# Worked problems in binder design against a phage tail assembly protein

The target is a phage tail assembly protein from Hyphomicrobiales, and the sequence used here may be one domain of it. The binder is a small protein of 92 residues. Every structure and every outcome below is computed by a prediction model; none has been measured in the laboratory.

Target sequence: MKYTLSSPVEFNGIEYKELTFREATTGDLMASDAVKGENSKMFAILASISDVPLPAFKKIKVSDLNKIMKATASLMGEPEESTEAGA

Starting binder sequence: SEKEKKERIKRRLKRLEEIQEEVKKENPGASPDEIADKAQEEFYKYLYKEKYGEDVEDKAGIDAAQDFMTPEEEDKIKNAMFAFLGELEANQ

In silico complex, binder last:
Amino acid sequence: MKYTLSSPVEFNGIEYKELTFREATTGDLMASDAVKGENSKMFAILASISDVPLPAFKKIKVSDLNKIMKATASLMGEPEESTEAGA
Amino acid sequence: SEKEKKERIKRRLKRLEEIQEEVKKENPGASPDEIADKAQEEFYKYLYKEKYGEDVEDKAGIDAAQDFMTPEEEDKIKNAMFAFLGELEANQ
């Protein structure tokens, strides 16, 4: 999934404008367990799956973050898959 | 101390709510995105002034103010920002 920021962010001389997100796995979610807080865990995951440094990712405006969170919800695992044994 | 940290988070959350309401009232024609982004910016200006006692003058100072929060504070503050944006969208 690709998303273009309404306001590009810069970190260490690198500009981030178009972001590409891969599917997050359960492993990505578990790897974030060392970070406290639901939003901080989510940002760490999103930064990881987009190859954006977390400090740069945190500079993204709340409106872009909100759209990213909505667009990546399907990539963040299977919240409705409580019946995986049904096959 | 843990008590001072809790009081700071409480004060910052209260100030965020006040800023959000002020921005909403002052910008009745603005989109939810515009209102939420402006409230976020005004909150970071508040953090800068809280730390240095003077008004921030540039974008670099506004960006730096994000680092004035602990991870736990940032989580609670960002959650409130997203909740506010969600409320604005639901009322549009």

In the starting model, the binder lays helices 2 and 4 against the target. The target side of the site is mostly helical, running through E38, N39, S40 and F43, then K58, then V62 to K70, with G37 and K61 in loops. It mixes two characters. K58, K61, K67 and K70 are positively charged, while F43, V62, L65 and M69 form a greasy patch. N39, S40, S63 and N66 add polar groups.

Each problem changes the current lead, which at first is the starting design. Try to guess each outcome before reading the result.

## 1. T70D + G86A

T70 sits in the loop before helix 4 of the binder, and G86 lies near the end of that helix. What does a variant with both mutations do?

Result: Predicted binding is essentially unchanged, and the starting design remains the current lead. Neither residue has a steady contact with the target before or after the change. The new negative charge at D70 finds no partner, and the extra methyl group of A86 touches nothing lasting, which probably explains the flat outcome.

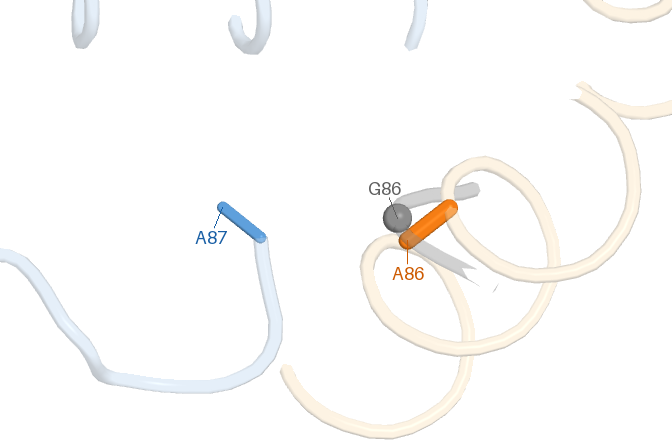
Close-up of G86A, with the old side chain in gray, the new one in orange and the target's A87 in blue. These views use one predicted model apiece and draw its polar contacts as dashes; some don't hold up in repeat predictions, and the text doesn't count them.

## 2. D33N + D37Q + Q40M + E74P

Three of these mutations fall on binder helix 2 and the fourth, E74P, on helix 4. How does the variant compare with the lead?

Result: It is strongly disfavored by the calculation, so the lead stays. In the lead, D33 forms a salt bridge with the target's K67, D37 hydrogen-bonds to S63, Q40 hydrogen-bonds to the backbone of V62, and E74 pairs with K58. The model cannot place the variant reliably, so its new contacts cannot be read. Removing three negative charges that face a lysine-rich surface is a likely contributor, but the four mutations cannot be separated.

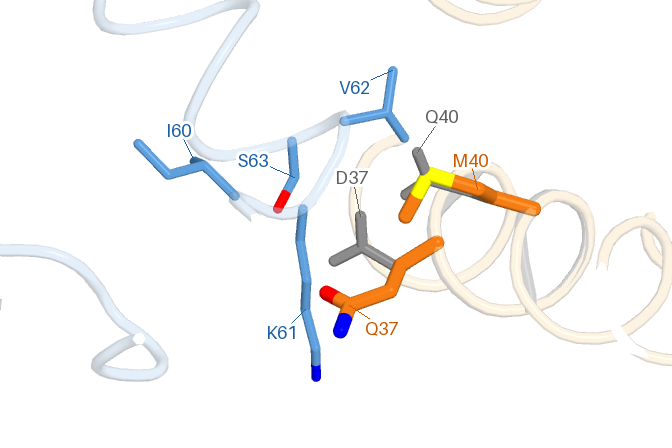
Close-up of D37Q and Q40M, with the variant laid onto the earlier design's pose and the target's I60, K61, V62 and S63 drawn.

## 3. A36M + D37Q

These neighbors sit on binder helix 2. Can a larger greasy side chain at 36 go together with a neutral one at 37?

Result: The variant is predicted to bind far worse, and the lead is kept. A36 only grazes the target's V62, whereas D37 packs against K61 and S63 and hydrogen-bonds to S63 through both its side chain and its backbone. Again the pose is too uncertain to show what replaces this. Loss of the charge at 37 may matter, though the bulk of M36 could equally be at fault.

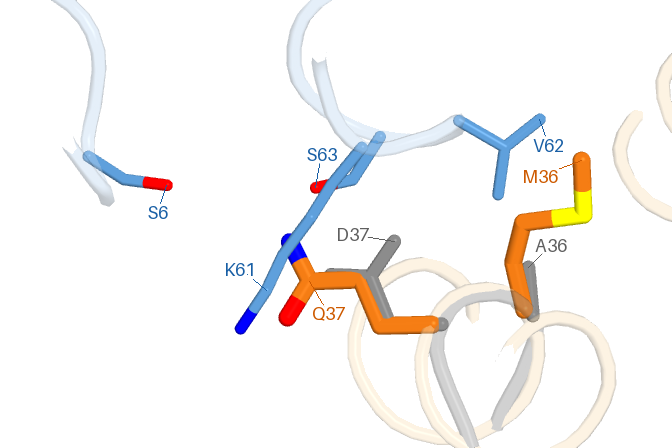
Close-up of D37Q and A36M, with the variant laid onto the earlier design's pose and the target's S6, K61, V62 and S63 drawn.

## 4. E74N + D75R + K78I + E89S

All four mutations lie on binder helix 4. What follows from rewriting so much of its polar face?

Result: Predicted binding is weaker, and the lead does not change. The salt bridges from E74 to K58 and from E89 to K70 disappear. D75 had hydrogen-bonded to the backbone of E38, N39 and S40; R75 instead forms a salt bridge with E38. N74 gains a hydrogen bond from its own backbone to N39, but I78 merely grazes N39, where K78 had packed. The new contacts seem not to repay the lost ones, and no single mutation can be blamed.

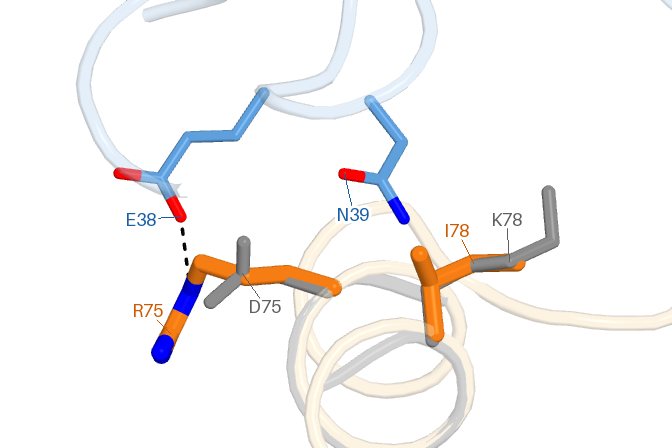
Close-up of D75R and K78I, with the old binder laid onto the new pose and the target's E38 and N39 drawn.

## 5. D75H + F82Y

Both residues are on binder helix 4, with F82 over the target's greasy patch. Does this pair of mutations help?

Result: The pair is computed to be unfavorable, and the lead stands. H75 still packs on G37 but loses the hydrogen bonds D75 made to E38, N39 and S40. Y82 keeps F43, V62 and L65 but no longer packs on N39, N66 or M69. Tyrosine's added hydroxyl is polar, which may suit a greasy patch less well, but the share due to each mutation is unknown.

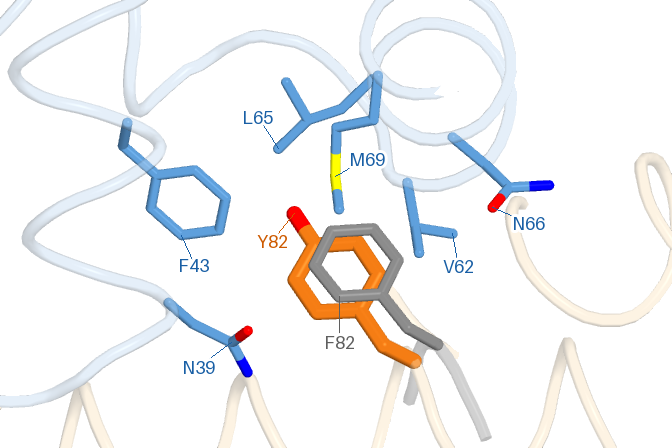
Close-up of F82Y, with the target's N39, F43, V62, L65, N66 and M69 drawn.

## 6. I62T

Residue 62 is on binder helix 3. What changes when its greasy side chain becomes a smaller polar one?

Result: Almost nothing, according to the calculation, and the lead is retained. Neither I62 nor T62 makes a steady contact with the target in this setting, so a neutral outcome is unsurprising.

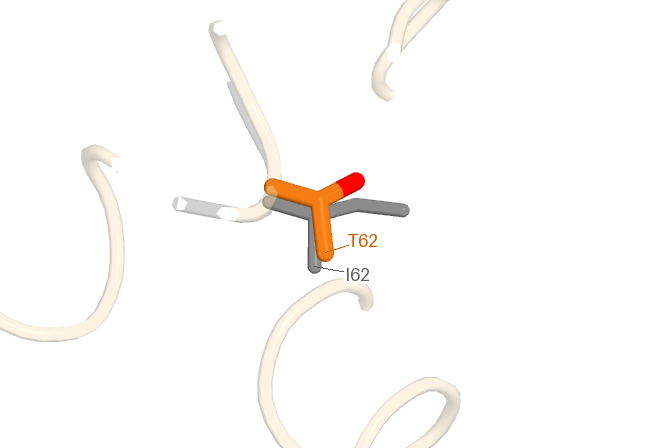
Close-up of I62T, with no target residue close enough to be drawn.

## 7. D37E + P71L

D37E lengthens an acidic side chain on helix 2, and P71L alters the start of helix 4. Is keeping the negative charge at 37 enough?

Result: Not in this combination: predicted binding is weaker and the lead is unchanged. E37 still packs on K61 and S63, keeps a side-chain hydrogen bond to S63 and adds a salt bridge with K61. It loses the hydrogen bond to the backbone of S63. At 71, a slight touch on S40 becomes a slight touch on K58. The longer acid may fit less well, but P71L could also contribute.

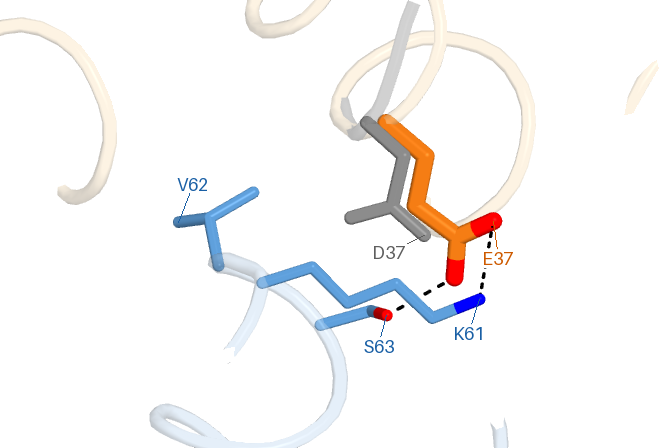
Close-up of D37E, with the target's K61, V62 and S63 drawn.

## 8. Q40L + P71A + M81I + E89Y

Q40 is on helix 2, and the other three residues are on helix 4. How does the variant fare when two polar contact residues become greasy or aromatic?

Result: It is predicted to bind much worse, leaving the lead in place. Q40 had hydrogen-bonded to the backbone of V62, and E89 had hydrogen-bonded to N66 and paired with K70. P71 and M81 had only grazed S40 and V62. The variant has no dependable pose to compare. Losing polar partners at 40 and 89 is a plausible cause, not an isolated one.

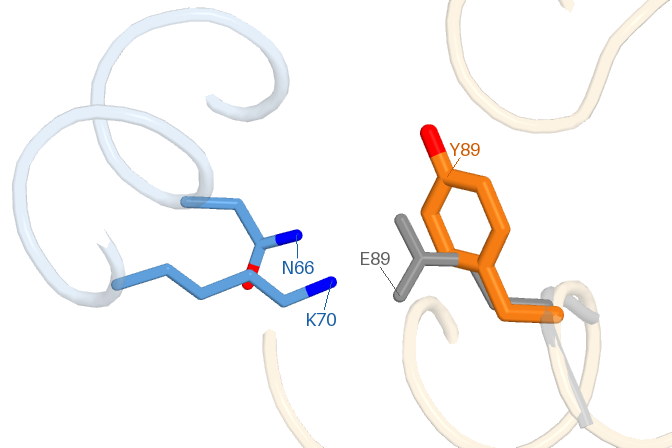
Close-up of E89Y, with the variant laid onto the earlier design's pose and the target's N66 and K70 drawn.

## 9. K78Y

K78 is on binder helix 4, beside the target's N39. What does an aromatic side chain do here?

Result: K78Y is favored by the calculation and becomes the current lead. K78 packs only on N39, while Y78 packs on both N39 and F43. The gain outweighs the loss of D37's packing on S63. Tyrosine's broad aromatic ring probably suits F43 better than a charged lysine does, and as a single mutation it earns the credit directly.

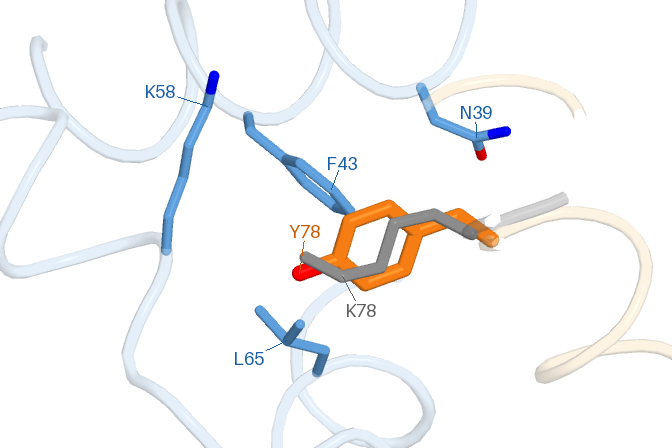
Close-up of K78Y, with the target's N39, F43, K58 and L65 drawn.

## 10. F68L

F68 is on binder helix 3. Does trimming this aromatic residue to leucine alter the prediction?

Result: The variant is computed to be about equal to the lead, which stays as it is. Both side chains are greasy, and neither has a steady contact with the target, so the interface offers little reason for a shift.

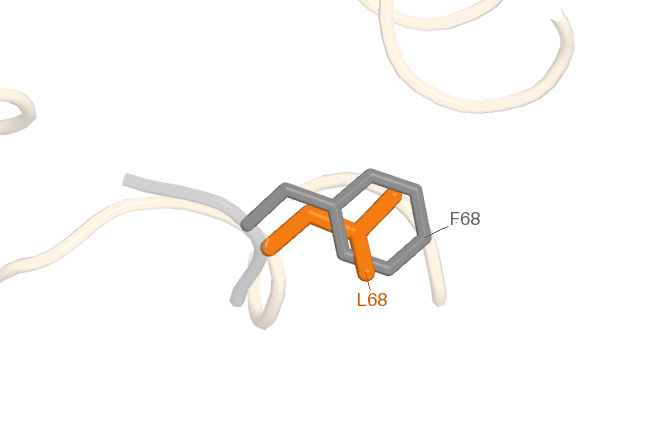
Close-up of F68L, with no target residue close enough to be drawn.

## 11. E74P

This mutation puts proline alone at 74, near the start of binder helix 4. What is the effect?

Result: Predicted binding is weaker, and the K78Y design remains the lead. E74 hydrogen-bonds to S40 and both packs on and pairs with K58. P74 only grazes N39 and S40. New packing by Q66 on K58 and by D75 on E38 does not compensate. Proline's side chain has no charge to offer the lysine, a likely reason for the loss.

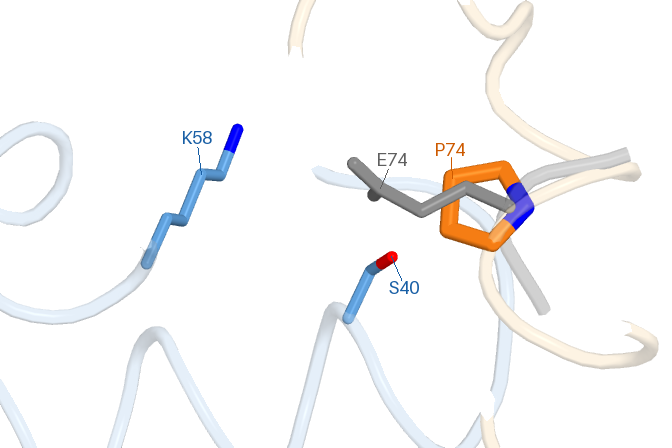
Close-up of E74P, with the target's S40 and K58 drawn.

## 12. A36F + Q66D + E74Q + E89A

These mutations spread over binder helices 2, 3 and 4. Can the interface absorb all of them?

Result: The combination is strongly disfavored by the calculation, and the lead is kept. Before the change, Q66 hydrogen-bonds to the backbone of K58, E74 binds S40 and K58, E89 pairs with K70, and A36 grazes V62. The pose afterward is not trustworthy. E74Q and E89A both remove negative charge opposite lysines, which may hurt, but A36F and Q66D are not excluded.

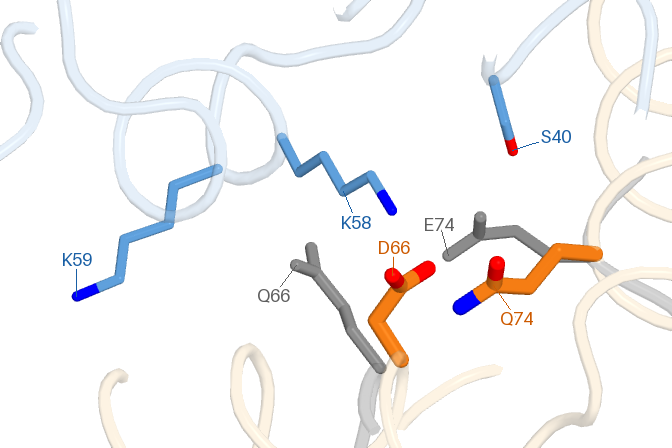
Close-up of Q66D and E74Q, with the variant laid onto the earlier design's pose and the target's S40, K58 and K59 drawn.

## 13. D58T

D58 is on binder helix 3. Does swapping its negative charge for a small polar side chain matter?

Result: Predicted binding hardly moves, so the lead stays. Neither D58 nor T58 holds a steady contact with the target, which fits the neutral outcome.

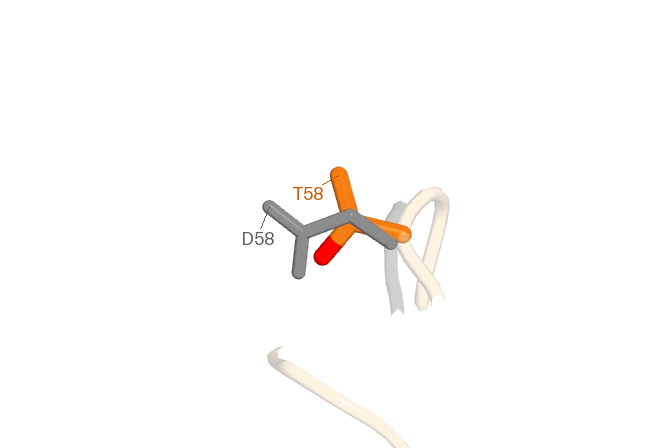
Close-up of D58T, with no target residue close enough to be drawn.

## 14. E17G + E41D + D58T + I62T

Here E17G falls on helix 1, E41D on helix 2, and D58T and I62T on helix 3. What do they do together?

Result: The variant is predicted to bind better and becomes the current lead, carrying all four mutations along with Y78. D41 forms a salt bridge with the target's K61, which E41 did not, and D75 now packs on E38. Residues 17, 58 and 62 still have no steady target contact. The new charge pair is a reasonable explanation. D58T and I62T were each neutral alone on earlier leads, but E17G and E41D have no separate test.

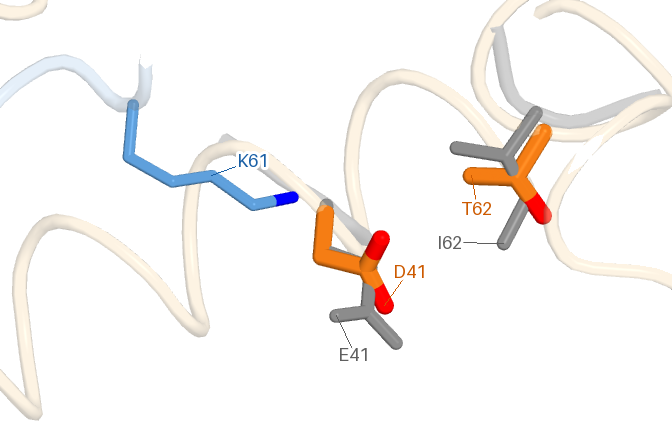
Close-up of E41D and I62T, with the target's K61 drawn.

## 15. D33T + Q66W

D33T shortens the polar reach of helix 2, and Q66W places a large aromatic on helix 3. Do they improve the lead?

Result: They are computed to be unfavorable, and the lead holds. T33 still packs on S63 but has no salt bridge with K67. W66 gains packing on K58. Elsewhere, D63 pairs with the target's K59, E74 packs on F43 and Y78 on L65, while F82 loses F43 and E89 loses K70. The missing charge at 33 probably costs something, though W66 may share the blame.

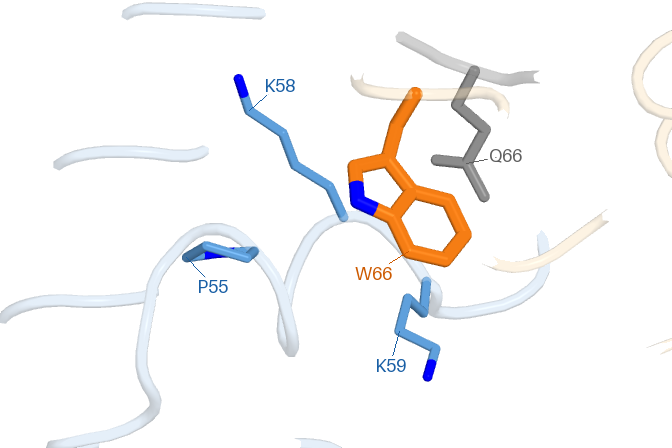
Close-up of Q66W, with the target's P55, K58 and K59 drawn.

## 16. A36I

A36, on binder helix 2, becomes a larger greasy residue. Does the added surface pay?

Result: The calculation sees no real difference, and the lead is unchanged. I36 packs on V62 and S63, where A36 only grazed V62. Q66 also gains a hydrogen bond to the backbone of K58, and Y78 and M81 pack on V62. Against this, D37 loses a hydrogen bond to the backbone of V62, E74 loses one to S40, and D75 no longer packs on E38. Greasy gains and polar losses appear to offset each other.

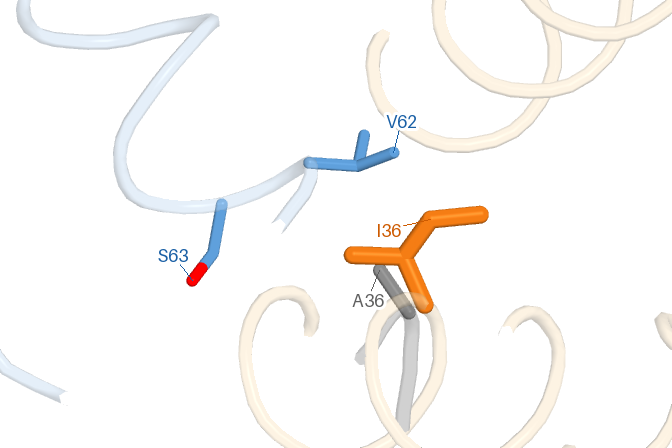
Close-up of A36I, with the target's V62 and S63 drawn.

## 17. F68L + G86A

F68L is on helix 3 and G86A on helix 4. What happens when both enter the current lead?

Result: Predicted binding is much stronger, and this variant becomes the current lead. Neither residue steadily touches the target, before or after. The new contacts arise elsewhere: the binder's K59 pairs with the target's E10, D63 pairs with the target's K59, and T62 packs on that same lysine. The contacts do not show how the mutations bring this about. F68L alone, and G86A alongside T70D, were neutral on earlier leads, so the gain may depend on the pairing or on the newer background.

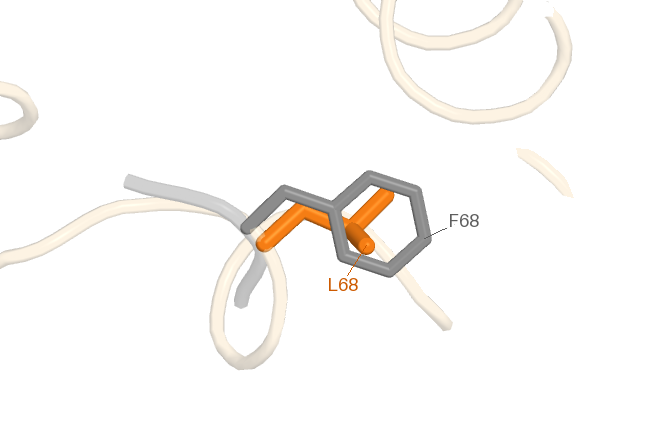
Close-up of F68L, with no target residue close enough to be drawn.

## 18. D33H + N79G

D33H alters helix 2, while N79G strips a side chain from helix 4. Is either contact dispensable?

Result: Together they are predicted to bind far worse, and the lead remains. H33 packs on S63 and K67 but lacks the salt bridge D33 made with K67. G79 has no side chain to hydrogen-bond to N39, as N79 did. The helix 3 contacts with E10 and the target's K59 vanish too, while D75, Q66 and F82 make small gains. Loss of polar and charged partners is a likely cause, not divisible between the two mutations.

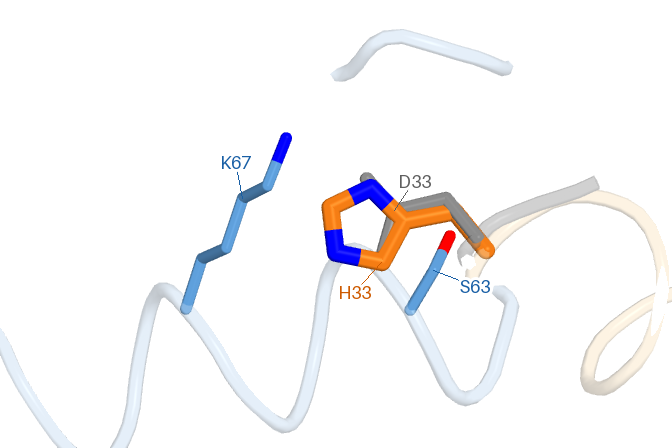
Close-up of D33H, with the target's S63 and K67 drawn.

## 19. D33Y + K59R

D33Y puts an aromatic on helix 2, and K59R keeps a positive charge on helix 3. How does the lead respond?

Result: The variant is strongly disfavored by the calculation, so the lead stays. Y33 packs on S63 and K67 without the former salt bridge. R59 hydrogen-bonds to the backbone of P8 but loses the binder K59's pairing with E10, and it sits near the target's K61, a like charge. D63 and T62 also lose the target's K59, and Q66 exchanges a hydrogen bond to the backbone of P55 for one to K58. Poorer charge matching is a plausible reason, with the two mutations' shares unknown.

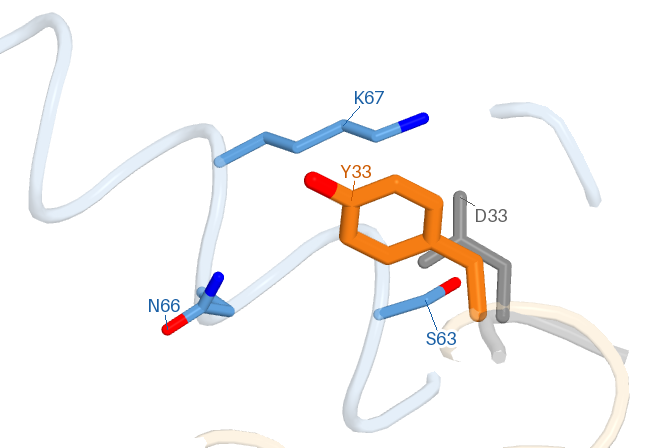
Close-up of D33Y, with the target's S63, N66 and K67 drawn.

## The best design

The overall best is the variant from problem 17. Relative to the start it carries E17G, E41D, D58T, I62T, F68L, K78Y and G86A, and its predicted binding is much stronger.

Final binder sequence: SEKEKKERIKRRLKRLGEIQEEVKKENPGASPDEIADKAQDEFYKYLYKEKYGEDVETKAGTDAAQDLMTPEEEDKIYNAMFAFLAELEANQ

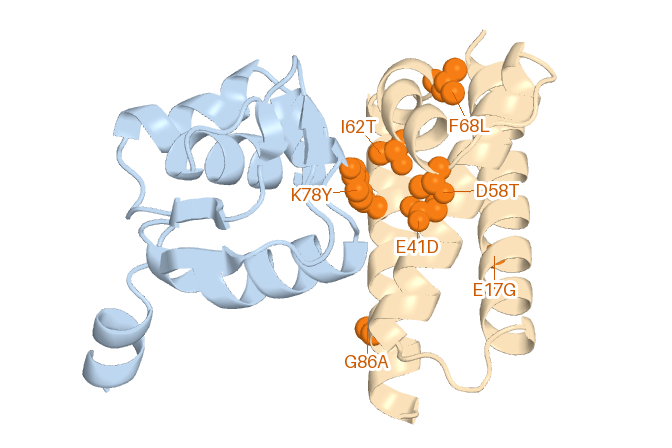
The whole final complex, with the target in pale blue, the binder in pale orange and the side chains that differ from the start as orange spheres.

## What this target wants from a binder

The predictions favor negative charge facing the target's lysines. On helix 2, that means aspartate at 33 for K67 and at 37 for K61 and S63; on helix 4, glutamate at 74 for K58 and at 89 for K70. Only E74P was tested alone at these positions, and it weakened the prediction. Every other replacement there also came in a losing variant, but with companions. Even glutamate at 37 did, so length may matter as well as charge. Aspartate at 41, pairing with K61, arrived in a winning group.

Over the greasy patch, the predictions favor aromatic side chains on helix 4: tyrosine at 78, supported by a single mutation, and phenylalanine at 82, where tyrosine appeared only in a losing pair. Between these regions, polar side chains look worth keeping: Q40 for the backbone of V62, D75 for E38 and N39, and N79 for N39. Their replacements all lost, always in company.

On helix 3, K59 facing E10 and D63 facing the target's K59 accompany the largest gain. Q66 reaches the backbone of P55, and both replacements tried there sat in losing variants. Position 36 tolerates isoleucine without benefit; methionine and phenylalanine appeared only in variants that fared much worse.

What to avoid, on these predictions, is trading acids for neutral or aromatic residues opposite lysines, or changing many contact residues at once. Positions away from the interface are often neutral, yet F68L + G86A shows that they can matter in combination, for reasons the contacts leave open.